The target is a polyketide cyclase/dehydrase, possibly a single domain of it, with this sequence: MREVSVSRFVRATPRQVGRVLSPAALVEYEGSFEPRETVELADGTRVVAGASGLEMGLFFEEFENGYRYEQEGDAGPFERMETTITYAPENEGTRIGMDSAVTLGLFPRALTDRVAVWKREAELERALGAIERAL

The starting design is a 65-residue minibinder: SKALEREIAPTRQAIKGLKEELEEKEQEAREGGAPRPLRIKIAQLRYWVRLFQHHLQILEEIAAQ

Computed backbone of the complex, before any changes:
């Protein structure tokens, strides 16, 4: 798997950041898929999201000041994707961090994985921008 | 810009490989039908071809500046 990390400082408290985060909102903030259904489960939240003839399940677990989420099954655009978003106090605001691990499972892997990392980085930067605008 | 130009040829090569695999899977579906795993694979390959073509377009536009 290839790893991607992005972060951004925002002029908002961690509590304010937490109020604009939810599983469905995170899918929307990334901007590649549209959230279509949210299902609350005993151990987390499933979001069904769609785009361009694909439909994928995402499973979210909330923890203190963050979420961890992953693509469920093999129906989505990745062979595997895991992402963690965290937010924590920094100076007079909040540092929002996003860390993702992805693989497409395509050949030739060195070439296609580089494009996948680029795409995932762009998705995460888009999410950070959308979060900032929602504050 | 020199780093971005180095990405153009690999991106074209990846698109070629994806299109070849997509054609193979589409032929498989025509010959034997398309069970769900094959339909998903075809949709993924189509998505990846479009993704890499968009990426290539961006690279070529930046390189032409």

Most of the contact comes from the binder's second helix. Its I40, Q44, Y47 and W48 line the target's D74–P77 loop, while its L51, F52 and H55 meet the target helix carrying V115, W118 and K119. From the binder's first helix, E7 forms a salt bridge with target R114, and P10 and L18 rest on target L111 and L106, respectively. All structures and binding effects here, however plausible, are computed rather than measured.

## Trial 1: P10I

Binder P10, which lies against target L111, becomes isoleucine. The takeaway for P10I is that predicted binding holds steady. I10 touches target L111 and R114, and binder Q13, L18 and W48 pick up contacts too. The added contact brings no evident benefit, so the start remains the running best.

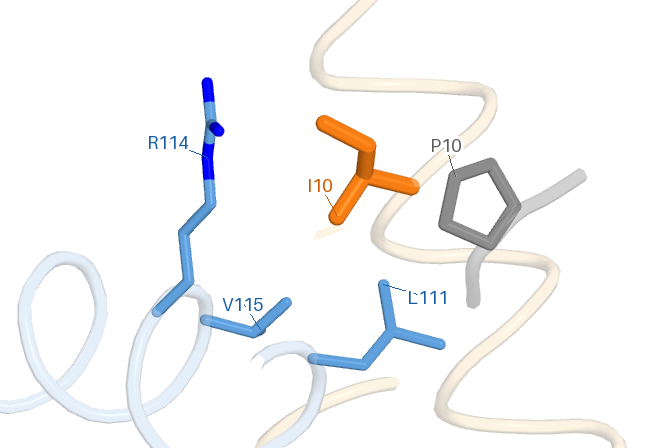
P10I beside target L111, R114 and V115, with the old side chain in gray, the new one in orange and target residues in blue. These views use one predicted model apiece and draw its polar contacts as dashes; only those that persist from model to model count as bonds in the text.

## Trial 2: Q44Y

Tyrosine replaces binder Q44, which hydrogen-bonds to the backbone of target D74 and G76. With Q44Y in place, the modelled binder plausibly binds about as well as before. The ring lies against target L54, G76 and P77 and hydrogen-bonds to the backbone of target E55, which also gains a salt bridge from binder R36. One set of interactions seems to offset the other, and the edit is not kept.

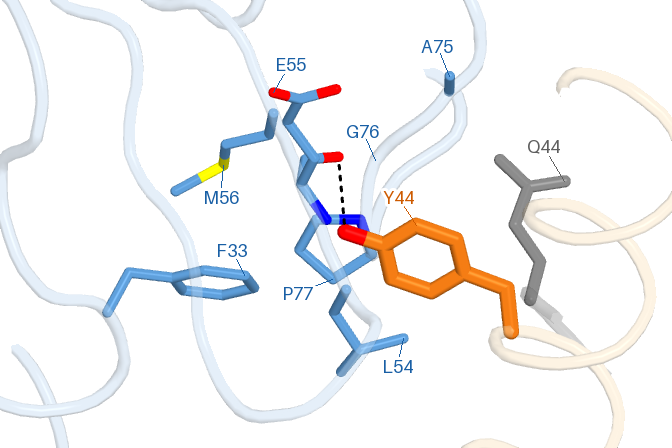
Q44Y with target L54, E55, G76 and P77.

## Trial 3: F52Q

Binder F52, nestled among target L104, T112 and V115, becomes glutamine. With F52Q, the binder is predicted to hold the target less firmly. No reliable bound arrangement emerges, so new contacts cannot be described. A polar amide probably suits this largely nonpolar patch poorly, and F52 stays.

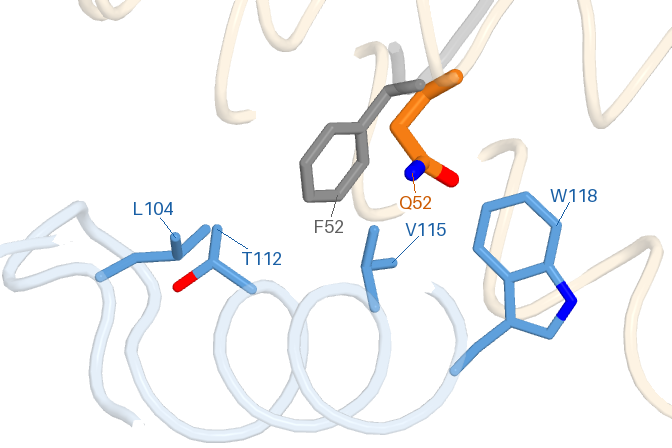
F52Q with target L104, T112, V115 and W118.

## Trial 4: A43H

Histidine replaces binder A43, a second-helix residue that only grazes target G53 and L54. The variant's computed affinity probably sinks below the running best. Its placement on the target is uncertain, so crowding by the larger ring is only a possible explanation. Alanine is retained.

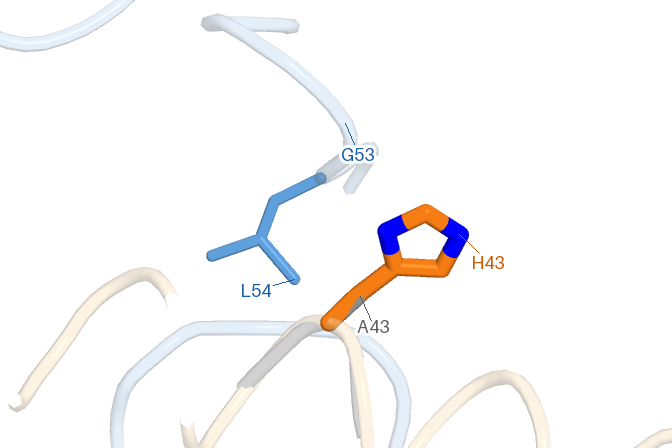
A43H beside target G53 and L54.

## Trial 5: Q44M

Binder Q44, the partner of the target's D74 and G76 backbone, now becomes methionine. The model estimates that Q44M leaves binding essentially unchanged. M44 trades the hydrogen bonds for contact with target P77, and binder W48 loses target L104. Nonpolar contact can apparently stand in for those bonds, but the edit is not adopted.

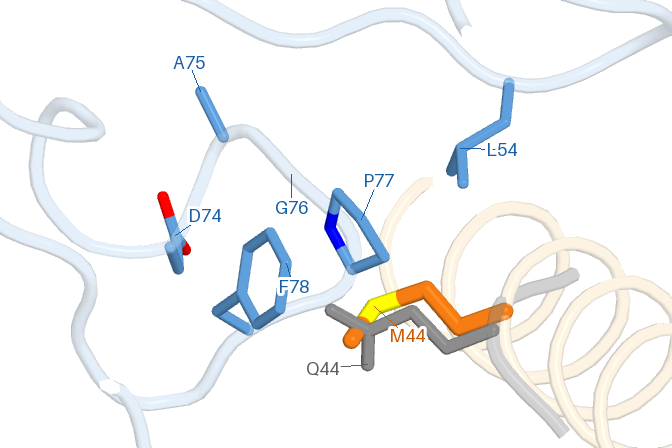
Q44M with target L54 and the D74–F78 stretch.

## Trial 6: F52Y

This edit adds a hydroxyl to binder F52, which touches target L104, T112 and V115. According to the prediction, F52Y makes the binder no better or worse at holding the target. Y52 meets target L106, L111 and V115 and hydrogen-bonds to T112. Binder L51 and I58 gain contacts, while P10, L18 and W48 lose some. Preserving the six-membered ring probably explains the tolerance. The running best is unchanged.

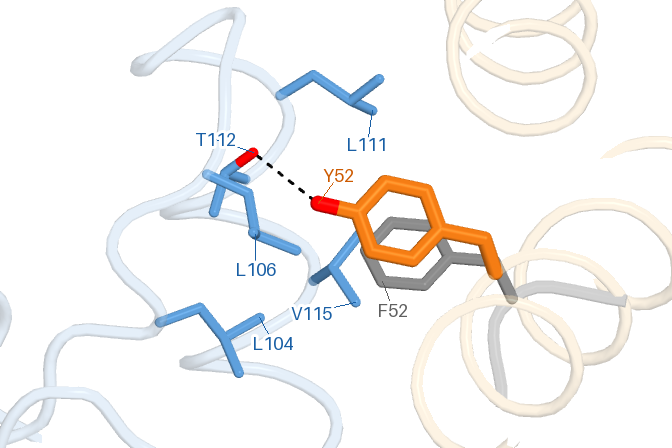
F52Y among target L104, L106, L111, T112 and V115.

## Trial 7: P10A

Alanine replaces binder P10, on the first helix against target L111. The takeaway for P10A is that predicted binding improves. A10 only brushes L111, but binder F52 now reaches target L106 and L111, and binder L51 reaches target V115. Binder L18 and W48 lose target L106 and L104, respectively.

Removing proline may regularize the helix. Since isoleucine gives no gain, alanine's small size or stronger helix preference probably matters too. P10A is carried forward.

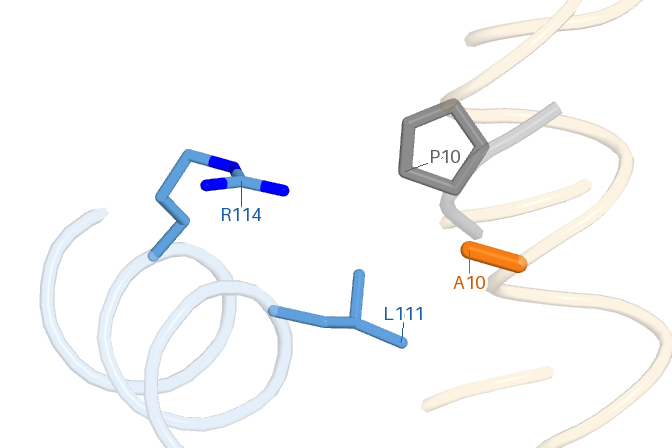
P10A beside target L111 and R114.

## Trial 8: F52H/H55E

Binder F52, now touching target L104, L106, L111, T112 and V115, becomes histidine, and binder H55, on target V115, becomes glutamate. With both in place, the binder is expected to bind far worse. H52 keeps only T112 and V115, and E55 hardly reaches target V115 and W118, although binder W48 regains target L104. Added polarity on a hydrophobic surface is a likely cause, but the two effects cannot be separated. Both edits are dropped.

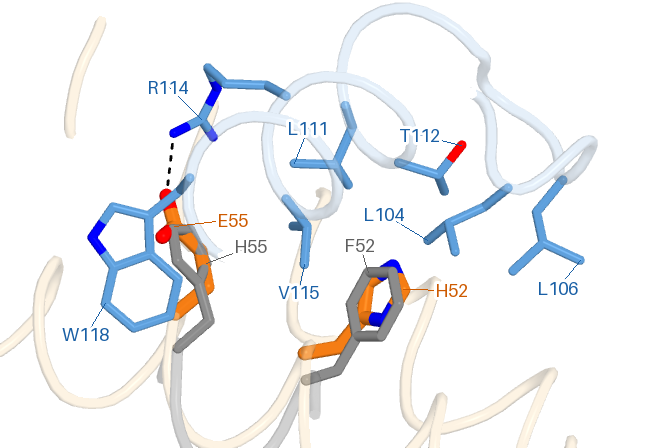
F52H/H55E with target L104, L106, L111, T112, V115 and W118.

## Trial 9: W48I

Isoleucine replaces binder W48, which hydrogen-bonds to the backbone of target P77 and leans on target L106. With W48I, the modelled binder holds the target less firmly. I48 keeps L106 but has no side-chain donor for the hydrogen bond. Binder F52 also loses target L106, and binder I58 loses target W118. The indole's bulk and NH may together help seat the helix, and W48 stays.

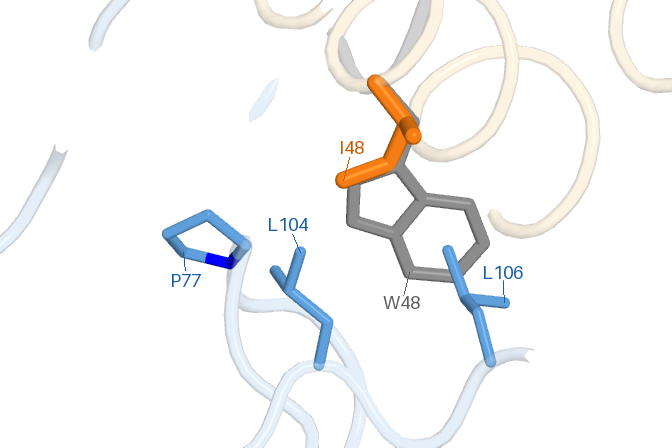
W48I with target P77, L104 and L106.

## Trial 10: F52L

Binder F52, spanning target L104, L106, L111, T112 and V115, becomes leucine. The variant's predicted affinity probably falls below the running best. L52 touches only V115, which suggests that hydrophobicity is not enough without the reach of a broad ring. The edit is set aside.

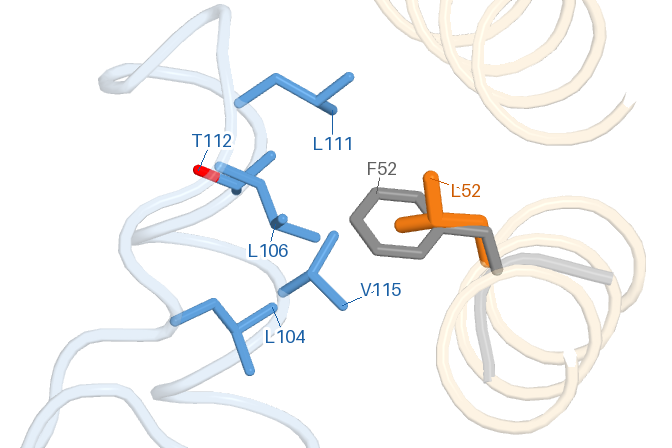
F52L among target L104, L106, L111, T112 and V115.

## Trial 11: H54L

Leucine replaces binder H54, a second-helix residue resting on target W118 in the running best. The model estimates that H54L diminishes binding. L54 makes only glancing contact with W118. The position may prefer a polar residue to a nonpolar one that finds little to cover, and the edit is not kept.

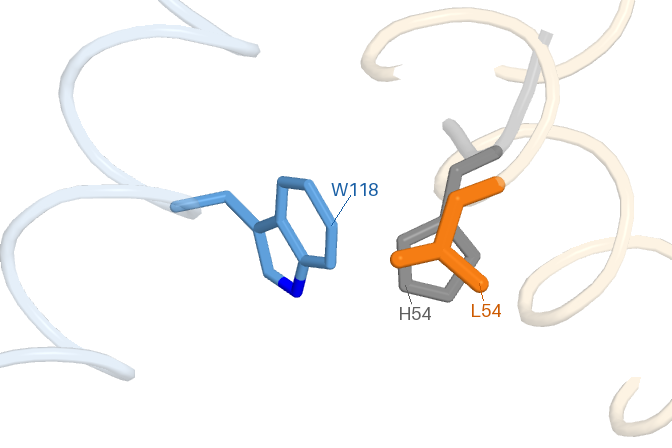
H54L beside target W118.

## Trial 12: G32H/H54D

Binder G32, on the first helix with no lasting target contact, becomes histidine, and binder H54, against target W118, becomes aspartate. According to the prediction, the pair makes the binder far better at holding the target. H32 still has no persistent partner and D54 only skims W118, so the contacts do not explain the gain. Neither edit can be credited alone, and both join P10A in the running best.

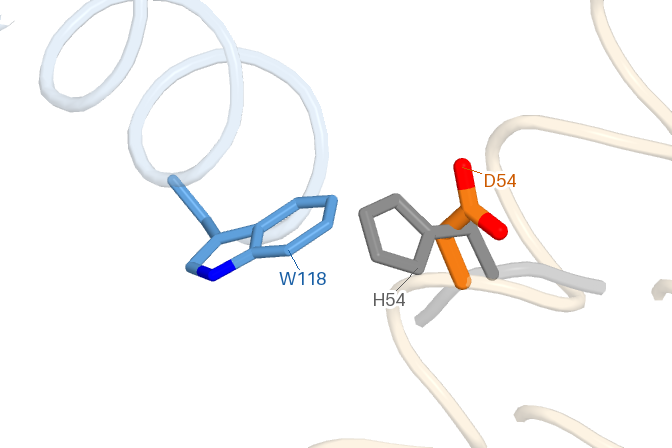
H54D beside target W118.

## Trial 13: F52A/H55L

Alanine replaces binder F52 in the target patch of L104, L106, L111, T112 and V115, while leucine replaces binder H55 on target V115 and W118. The takeaway is that predicted binding deteriorates sharply. A52 retains only V115, whereas L55 keeps both partners. The binder shifts: its A14, R36 and L45 gain contacts, and its L51 leaves target L104 and V115. Loss of the phenyl ring plausibly contributes, though H55L may too. Neither edit is kept.

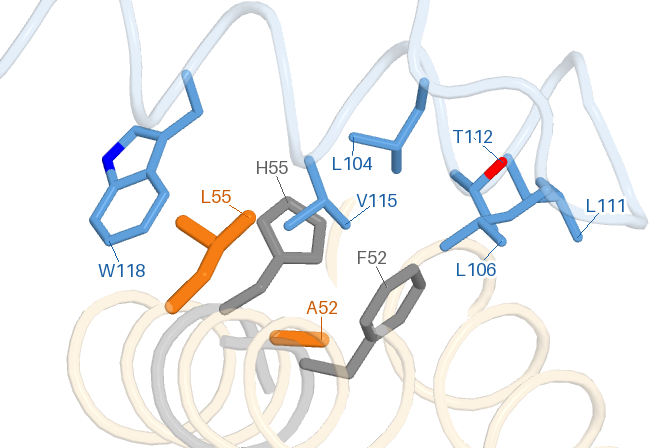
F52A/H55L with target L104, L106, L111, T112, V115 and W118.

## Trial 14: H55Y

Binder H55, against target V115 and W118, becomes tyrosine. With H55Y in place, the modelled binder plausibly binds the target better. Y55 has the same partners, so the gain may come from a larger, more hydrophobic ring covering them more fully. H55Y enters the running best.

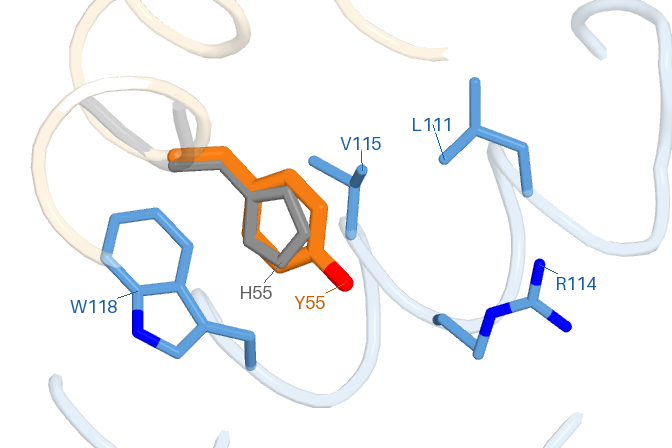
H55Y with target L111, R114, V115 and W118.

## Trial 15: E7K/W48F

Lysine replaces binder E7, the salt-bridge partner of target R114. Phenylalanine replaces binder W48, which bonds to the target's P77 backbone and touches its L106. With E7K/W48F, the binder is predicted to hold the target far less firmly. K7 puts a positive charge against R114, and F48 touches P77 and L106 without the hydrogen bond. Binder Y47 exchanges target F33 for K119. Charge repulsion and the missing bond could both contribute, and the pair is discarded.

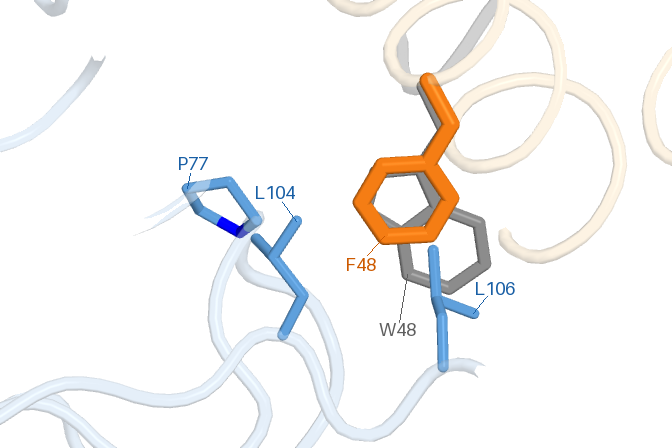
W48F with target P77, L104 and L106.

## Trial 16: Y55I

Binder Y55, lying on target V115 and W118, becomes isoleucine. The variant's computed affinity probably sinks far below the running best. I55 still touches both residues, while binder D54 loses its contact with W118. A β-branched side chain likely covers this surface less well than a flat ring, and Y55 stays.

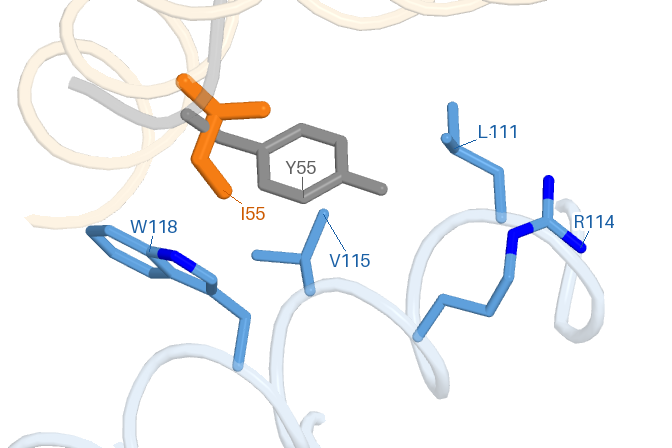
Y55I with target L111, R114, V115 and W118.

## The overall best

The best design carries P10A/G32H/H54D/H55Y and is predicted to bind far better than the start, with a confidently modelled interface.

Its sequence is: SKALEREIAATRQAIKGLKEELEEKEQEAREHGAPRPLRIKIAQLRYWVRLFQDYLQILEEIAAQ

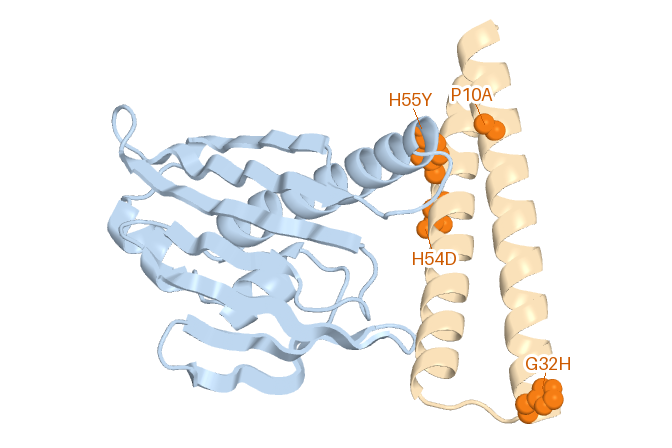
The whole final complex, with the target in pale blue, the binder in pale orange and side chains that differ from the start as orange spheres.

## What this target wants

The predictions favor a binder helix that presents aromatic side chains to a mostly hydrophobic surface. Binder F52 spans target L104, L106, L111, T112 and V115, and tyrosine does about as well there in the starting design. Binder Y55 covers target V115 and W118, and binder W48 pairs contact at target L106 with a hydrogen bond to the P77 backbone. Binder Y47, L51 and I58 extend this face, though they are not varied.

Around that core, the favored binder has alanine at 10 and 43 and a glutamate at 7 opposite target R114. Its H32 and D54 are favored as a pair, for unclear reasons, and its position 44 accepts glutamine, tyrosine or methionine.

The predictions argue against glutamine or leucine at binder position 52, isoleucine at 48 or 55, histidine at 43 and leucine at 54. A positive charge facing target R114 also looks unfavorable, although that evidence comes only from a paired edit.